The target was a Type II toxin-antitoxin system VapC family toxin from the DPANN group.

Target sequence: MERQKKVLDASIIVKWFSKEENTEKALLLRDQHINQEIEIVIPEMAFLEVINSLRYKKKSEEELKKAIKDLWDVQLKIVALTADLLNKTVKIALNYNLTIYDSLYVSIAKLYGASLITADTDIVKLPEAISIEKMKID

Starting binder sequence: MSDDDRRPLTDEEIEELRRDYPRAYRAFLLMYRLRNYANDHPLTEEEFRAKVAPRIRRRLRRERARRRRQ

Structure prediction before any mutation:
Amino acid sequence: MERQKKVLDASIIVKWFSKEENTEKALLLRDQHINQEIEIVIPEMAFLEVINSLRYKKKSEEELKKAIKDLWDVQLKIVALTADLLNKTVKIALNYNLTIYDSLYVSIAKLYGASLITADTDIVKLPEAISIEKMKID
Amino acid sequence: MSDDDRRPLTDEEIEELRRDYPRAYRAFLLMYRLRNYANDHPLTEEEFRAKVAPRIRRRLRRERARRRRQ
Repeated sequence: MERQKKVLDASIIVKWFSKEENTEKALLLRDQHINQEIEIVIPEMAFLEVINSLRYKKKSEEELKKAIKDLWDVQLKIVALTADLLNKTVKIALNYNLTIYDSLYVSIAKLYGASLITADTDIVKLPEAISIEKMKID
Repeated sequence: MSDDDRRPLTDEEIEELRRDYPRAYRAFLLMYRLRNYANDHPLTEEEFRAKVAPRIRRRLRRERARRRRQ
């Protein structure tokens, strides 16, 4: 069975470490990836965004180090920046009036033929995006 | 998903993963290591084994089928 690829924005990954709205669905995605049912694809920047969010949530140094080790061991597919990817990202940002940061996730989703899982109400309007609120648990 | 899939994983099933399906076993171990993130209460071992059982059993069926074709 082929693995569907999914892109998660950083806010979805943060839910793996902090109980929030839709954490159950975010944990399902994590476990699907670990169990090789899907492949989660992210930009390298997503790690910094996740760690920064956990720091803002007052996690201790020890908690952050553990989260970093666990994030690394999940073996997410990491996409490096290239000029071509950035050019596509700029086009998306201008086309949909999104930040460059949000547009990077969308451009990676387009590159890999993947769904982008997000809770952002502006991003969910794009054809690649799936709202985590509307995601079905199966 | 059958009622059998929802019963906690048995010791024999976990040993089968360890012995015969090392990638599935590593997935099981990683899910165990991560089991209590974003939970109000720690899971007992039985609760964890029940929670992951349908996913792991489904993967075992898939992996067994692949080996038979090779």

All structures and effects on binding described here were computed, and none was tested experimentally.

## Candidate 1: Leu30→Arg and Arg55→Lys

In the starting binder, Leu30 in helix 2 rested on target Ile34, while Arg55 in helix 3 met target Asp31, Asn35 and Glu37. Given both replacements, the binder was predicted to bind far worse. No reliable pose emerged, so contacts could not explain the loss or assign it to either change. The starting design remained the baseline.

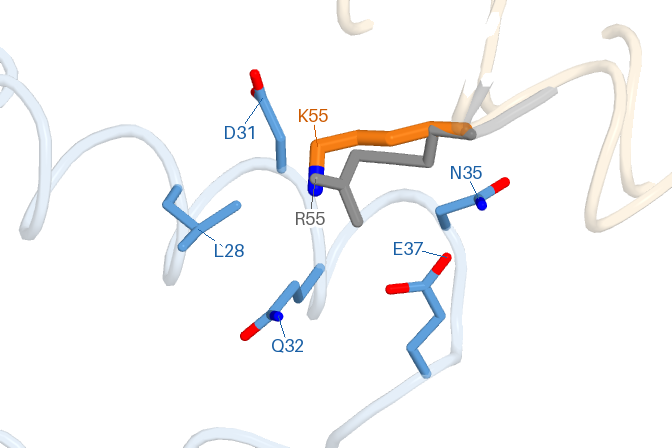
Binder Arg55→Lys is shown with the old side chain gray, the new one orange, and target residues including Asp31, Asn35 and Glu37 blue. Only one of the repeated predictions is pictured each time, with dashes for its possible hydrogen bonds; only those that persist from model to model count as bonds in the text.

## Candidate 2: Arg55→Tyr

Binder Arg55, which formed a salt bridge with target Glu37, was next replaced alone. With tyrosine there, predicted binding improved, and this became the baseline. The ring lay against target Asp31, Gln32 and Asn35, while binder Arg58 and Arg62 gained salt bridges to target Glu37. Tyrosine probably supplied a flat packing surface and freed the glutamate for those arginines.

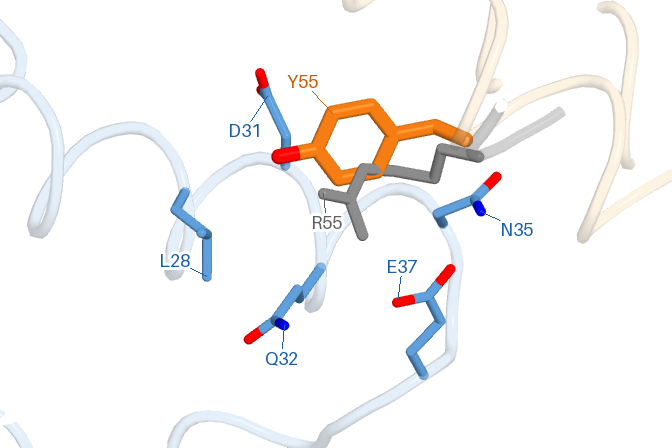
Binder Arg55→Tyr is shown with target Asp31, Gln32, Asn35 and Glu37.

## Candidate 3: Met31→Gln and Ala38→Val

Binder Met31 in helix 2 touched target Asp31, Ile34 and Asn35, and Ala38 in the following loop touched target Ser18 and Lys19. The variant was a better predicted binder, and both replacements joined Tyr55 in the baseline.

Binder Gln31 hydrogen-bonded to target Asp31 and Asn35, and binder Val38 extended its packing to target Phe17 and Thr23. An amide plausibly suited the polar patch, and a branched side chain filled more space, but neither change was tested alone. Backbone hydrogen bonds also shifted: binder Arg33 gained one with target Lys66, binder Arg59 gained one with target Ile34, and binder Tyr55 lost one with target Asn35.

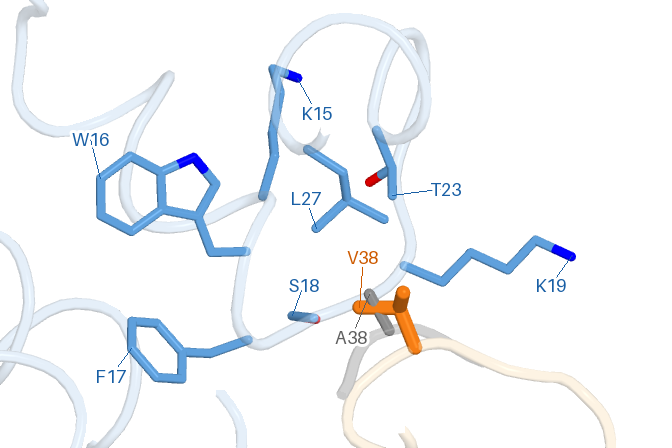
Binder Ala38→Val is shown with target Phe17, Ser18, Lys19 and Thr23.

## Candidate 4: Asn36→Gln and Tyr55→Arg

Binder loop residue Asn36 had no lasting target contact, whereas Tyr55 covered target Asp31, Gln32 and Asn35. In the modeled complex, the variant bound far less favorably than the baseline and was dropped. Binder Gln36 stayed unengaged. The restored Arg55 paired with target Glu37 while binder Arg62 lost that pairing, suggesting competition for the same charge.

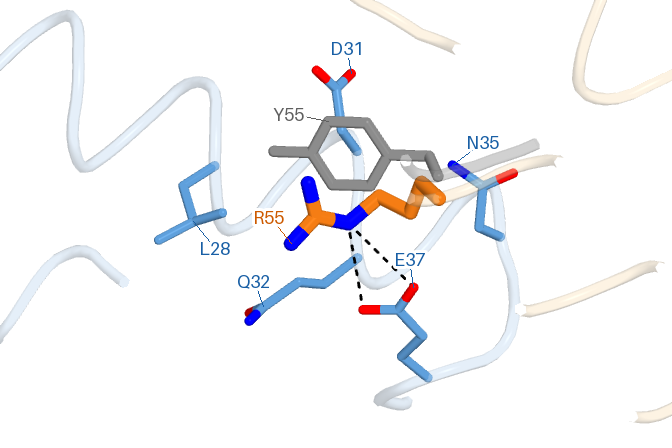
Binder Tyr55→Arg is shown with target Asp31, Gln32, Asn35 and Glu37.

## Candidate 5: Arg35→Tyr and Glu45→Asp

Neither binder Arg35 in helix 2 nor Glu45 in helix 3 consistently touched the target. With both replaced, the binder was expected to bind worse, and the baseline stood. The new Tyr35 hydrogen-bonded to target Asp31, but binder Arg33 lost its backbone bond with target Lys66 and its packing against target Asp73, possibly an unfavorable trade.

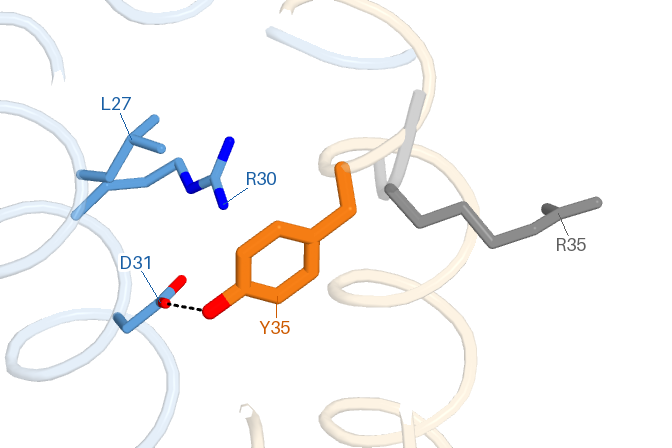
Binder Arg35→Tyr is shown with target Leu27, Arg30 and Asp31.

## Candidate 6: Arg35→Tyr

The unengaged binder Arg35 was then replaced by itself. When this change was made, computed binding weakened, and it was not kept. The bond to target Asp31 and both losses at binder Arg33 recurred. Tyrosine was thus sufficient for a setback, perhaps because its new bond came at the expense of established contacts.

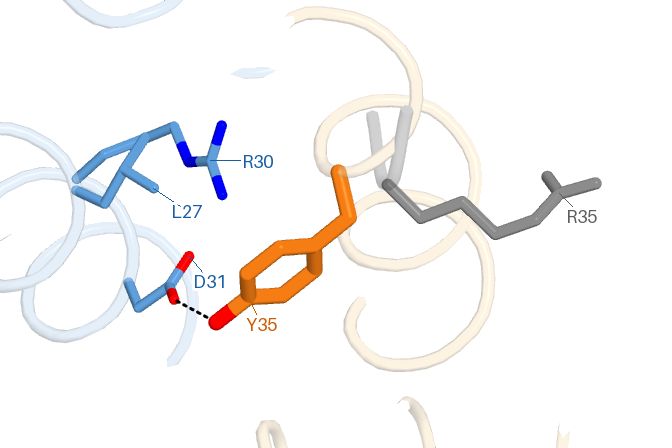
Binder Arg35→Tyr appears beside target Leu27, Arg30 and Asp31.

## Candidate 7: Arg35→Tyr and Arg58→Lys

The same replacement was paired with a change at binder Arg58, a helix 3 salt-bridge partner of target Glu37. This variant was a far worse predicted binder than the baseline and was set aside. Binder Lys58 kept the bridge, but binder Arg62 lost its own, adding to the losses seen with Tyr35 alone. The larger drop suggested that lysine's charge could not substitute for arginine's broader hydrogen-bonding group, at least alongside Tyr35.

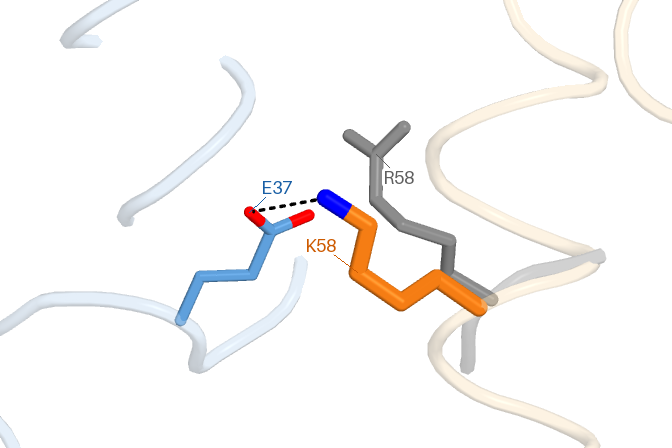
Binder Arg58→Lys is shown with target Glu37.

## Candidate 8: Arg66→Ala

Binder Arg66, late in helix 3, had no regular partner on the target. In the model, the alanine variant bound about as favorably as the baseline, which was retained. Alanine found no partner either, so this side chain probably contributed little.

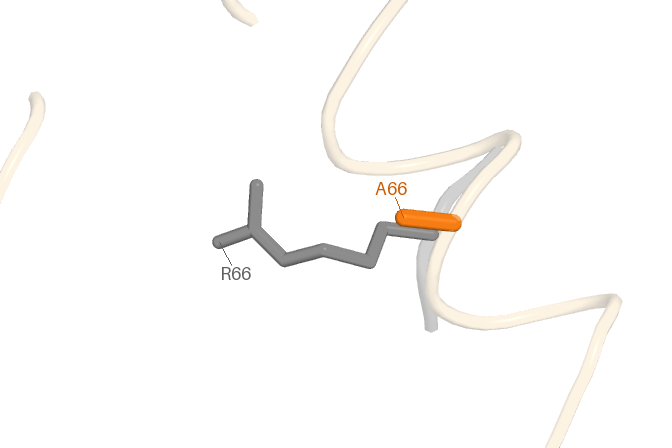
Binder Arg66→Ala is shown with no target residue near enough to draw.

## Candidate 9: Met1→Val

Met1, at the binder's amino terminus, made no persistent target contact. Given valine there, the binder was predicted to bind much as before, and the baseline stayed. Valine only grazed target Asp138, apparently too lightly to matter.

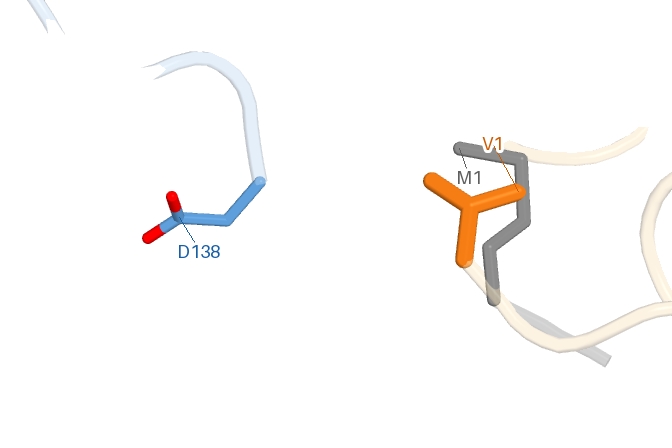
Binder Met1→Val is shown with target Asp138.

## Candidate 10: Tyr55→Glu

This replacement exchanged the binder ring lying on target Asp31, Gln32 and Asn35 for an acidic side chain. Once it was made, modeled binding was far weaker, so tyrosine stayed. Glutamate lost the packing and placed a negative charge near target Asp31, likely adding repulsion.

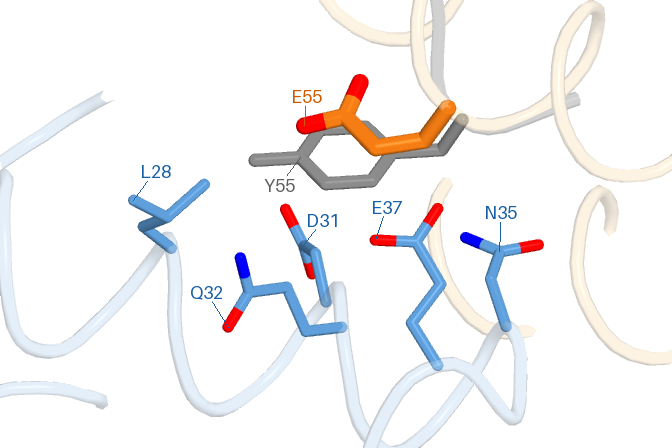
Binder Tyr55→Glu is shown with target Asp31, Gln32 and Asn35.

## Candidate 11: Tyr32→Val and Tyr55→Arg

Binder Tyr32 in helix 2 lacked a stable contact, unlike Tyr55 on target Asp31, Gln32 and Asn35. The variant was computed to be a far poorer binder and was discarded. Binder Val32 remained unengaged, and Arg55 again took over the bridge from binder Arg62 to target Glu37. Binder Gln31 lost its bond to target Asp31, as it also had in candidate 4. The repetition implicated Arg55, although both candidates carried a second change.

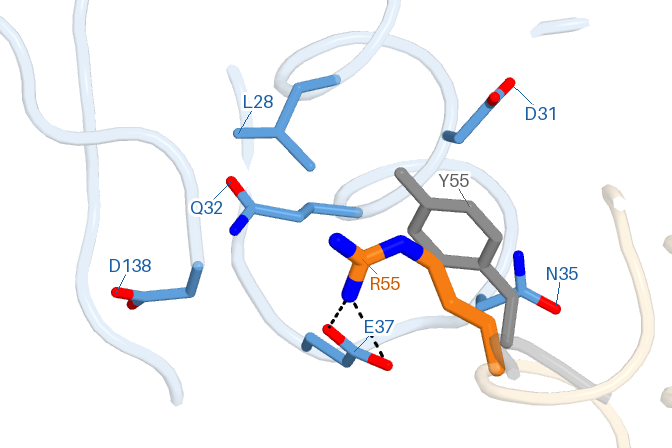
Binder Tyr55→Arg appears beside target Asp31, Gln32, Asn35 and Glu37.

## Candidate 12: Arg58→Leu and Arg59→Ile

In binder helix 3, Arg58 paired with target Glu37, and Arg59 hydrogen-bonded to target Gln36 and the target Ile34 backbone. The modeled variant bound far less favorably than the baseline and was not adopted. Neither new residue held on to the target, and binder Gln31 and Tyr55 also lost contacts. Hydrophobic side chains probably could not anchor the helix on this polar patch, though their separate costs were unresolved.

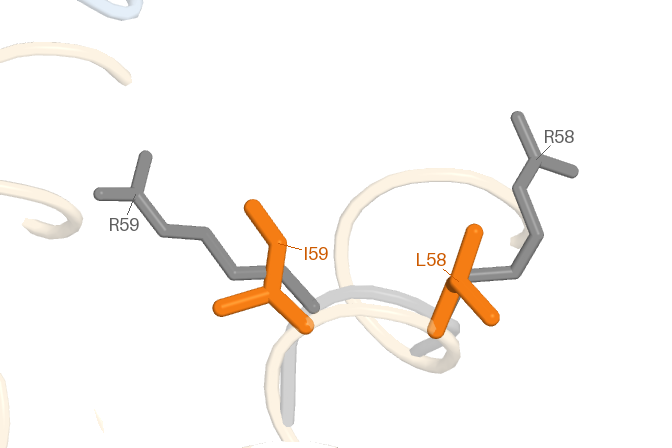
Binder Arg58→Leu and Arg59→Ile are shown with the old binder overlaid on the new pose and no target residue near enough to draw.

## Candidate 13: Arg7→Gln

Arg7, in the binder's opening loop, had no sustained target contact. With glutamine there, the binder was expected to bind about equally well, leaving the baseline unchanged. Glutamine was likewise unengaged, consistent with a position outside the interface.

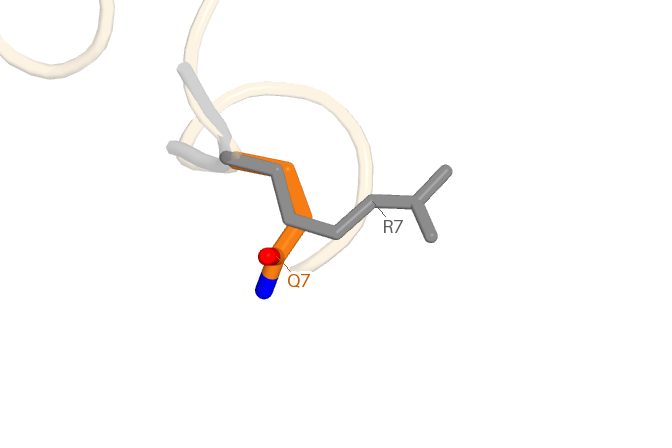
Binder Arg7→Gln is shown with no target residue within drawing range.

## Candidate 14: Leu34→Gln and Tyr37→Gln

Binder Leu34 in helix 2 leaned on target Arg30 and Asp70. Binder loop residue Tyr37 sat against target Phe17, Ala67 and Asp70, hydrogen-bonding to the target's Lys66, Asp70 and Ala67 backbone. With both replacements made, predicted binding fell sharply, and neither was kept. Both glutamines hydrogen-bonded to target Arg30 and Asp70, but position 37 lost its hold on target Lys66 and Ala67. The new polar bonds apparently could not replace the fit of the original pair.

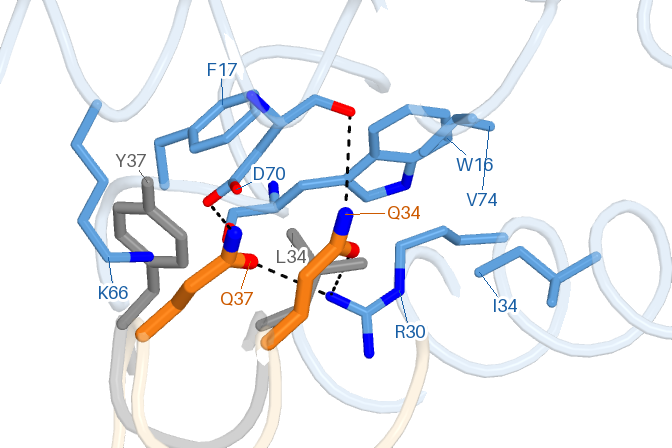
Binder Leu34→Gln and Tyr37→Gln are shown with target Phe17, Arg30, Lys66 and Asp70.

## Candidate 15: Tyr37→Glu

Binder Tyr37, which linked target Phe17, Lys66, Ala67 and Asp70, was replaced alone. The variant was a far weaker predicted binder, so the baseline held. Glutamate still touched target Phe17 and formed a salt bridge with target Lys66, but it lay near target Asp70. Repulsion and the missing ring likely outweighed the bridge.

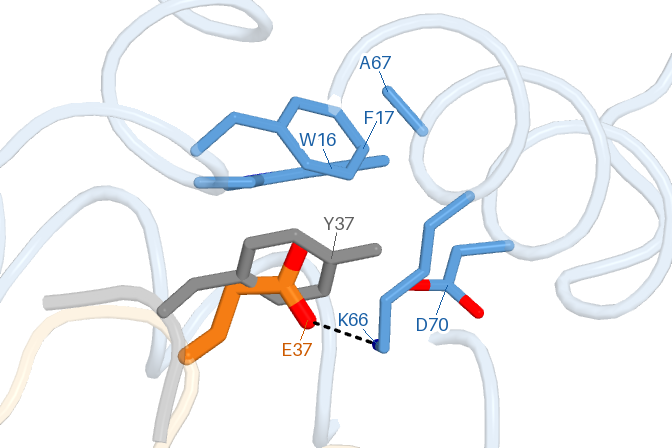
Binder Tyr37→Glu is shown with target Phe17, Lys66, Ala67 and Asp70.

## Candidate 16: Tyr37→Arg

The same binder tyrosine, set against target Phe17, Ala67 and Asp70, gave way to a positive side chain. In the computed complex, the variant bound less favorably than the baseline and was not retained. Arginine formed a salt bridge with target Asp70 but lost the ring's packing. The penalty was milder than with glutamate, suggesting that positive charge was better tolerated, though neither matched tyrosine's shape and hydroxyl.

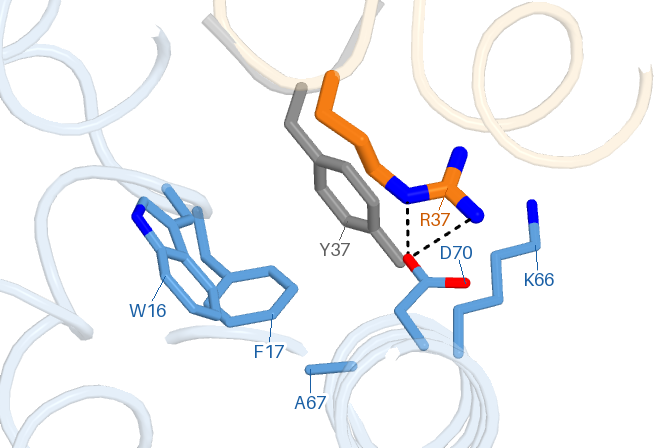
Binder Tyr37→Arg is shown with target Phe17, Lys66, Ala67 and Asp70.

## What the predictions favored

The best design overall was candidate 3, carrying Met31→Gln, Ala38→Val and Arg55→Tyr, and its interface was modeled with confidence.

Final binder sequence: MSDDDRRPLTDEEIEELRRDYPRAYRAFLLQYRLRNYVNDHPLTEEEFRAKVAPYIRRRLRRERARRRRQ

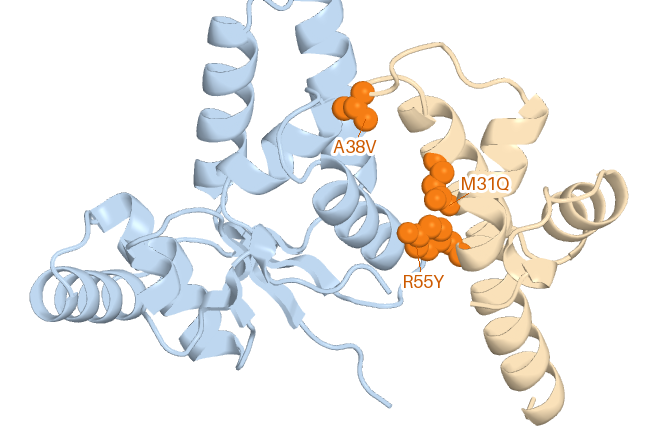
The whole final complex is shown with the target pale blue, the binder pale orange, and side chains that differ from the start as orange spheres.

The predictions favored tyrosine at binder position 37, combining packing and hydrogen bonds around target Phe17 and Asp70, and at position 55, covering target Asp31, Gln32 and Asn35. They also favored binder arginines at 58, 59 and 62, facing the target stretch from Ile34 to Glu37. A polar amide at binder position 31 and a small branched side chain at 38 were favored as a pair. Binder Leu30 and Leu34 supplied nonpolar packing, though neither was varied alone. Binder Arg33 paired with target Asp70 and Asp73, and binder Asp40 with target Lys19, but no alternatives were tried there.

The models argued against glutamate or arginine at binder positions 37 and 55, tyrosine at 35, and hydrophobic residues at 58 and 59 together, and they cast doubt on lysine at 58. Replacements at 1, 7 and 66 made little difference. An added hydrogen bond or salt bridge was generally disfavored when established packing or neighboring bonds were lost with little else in return.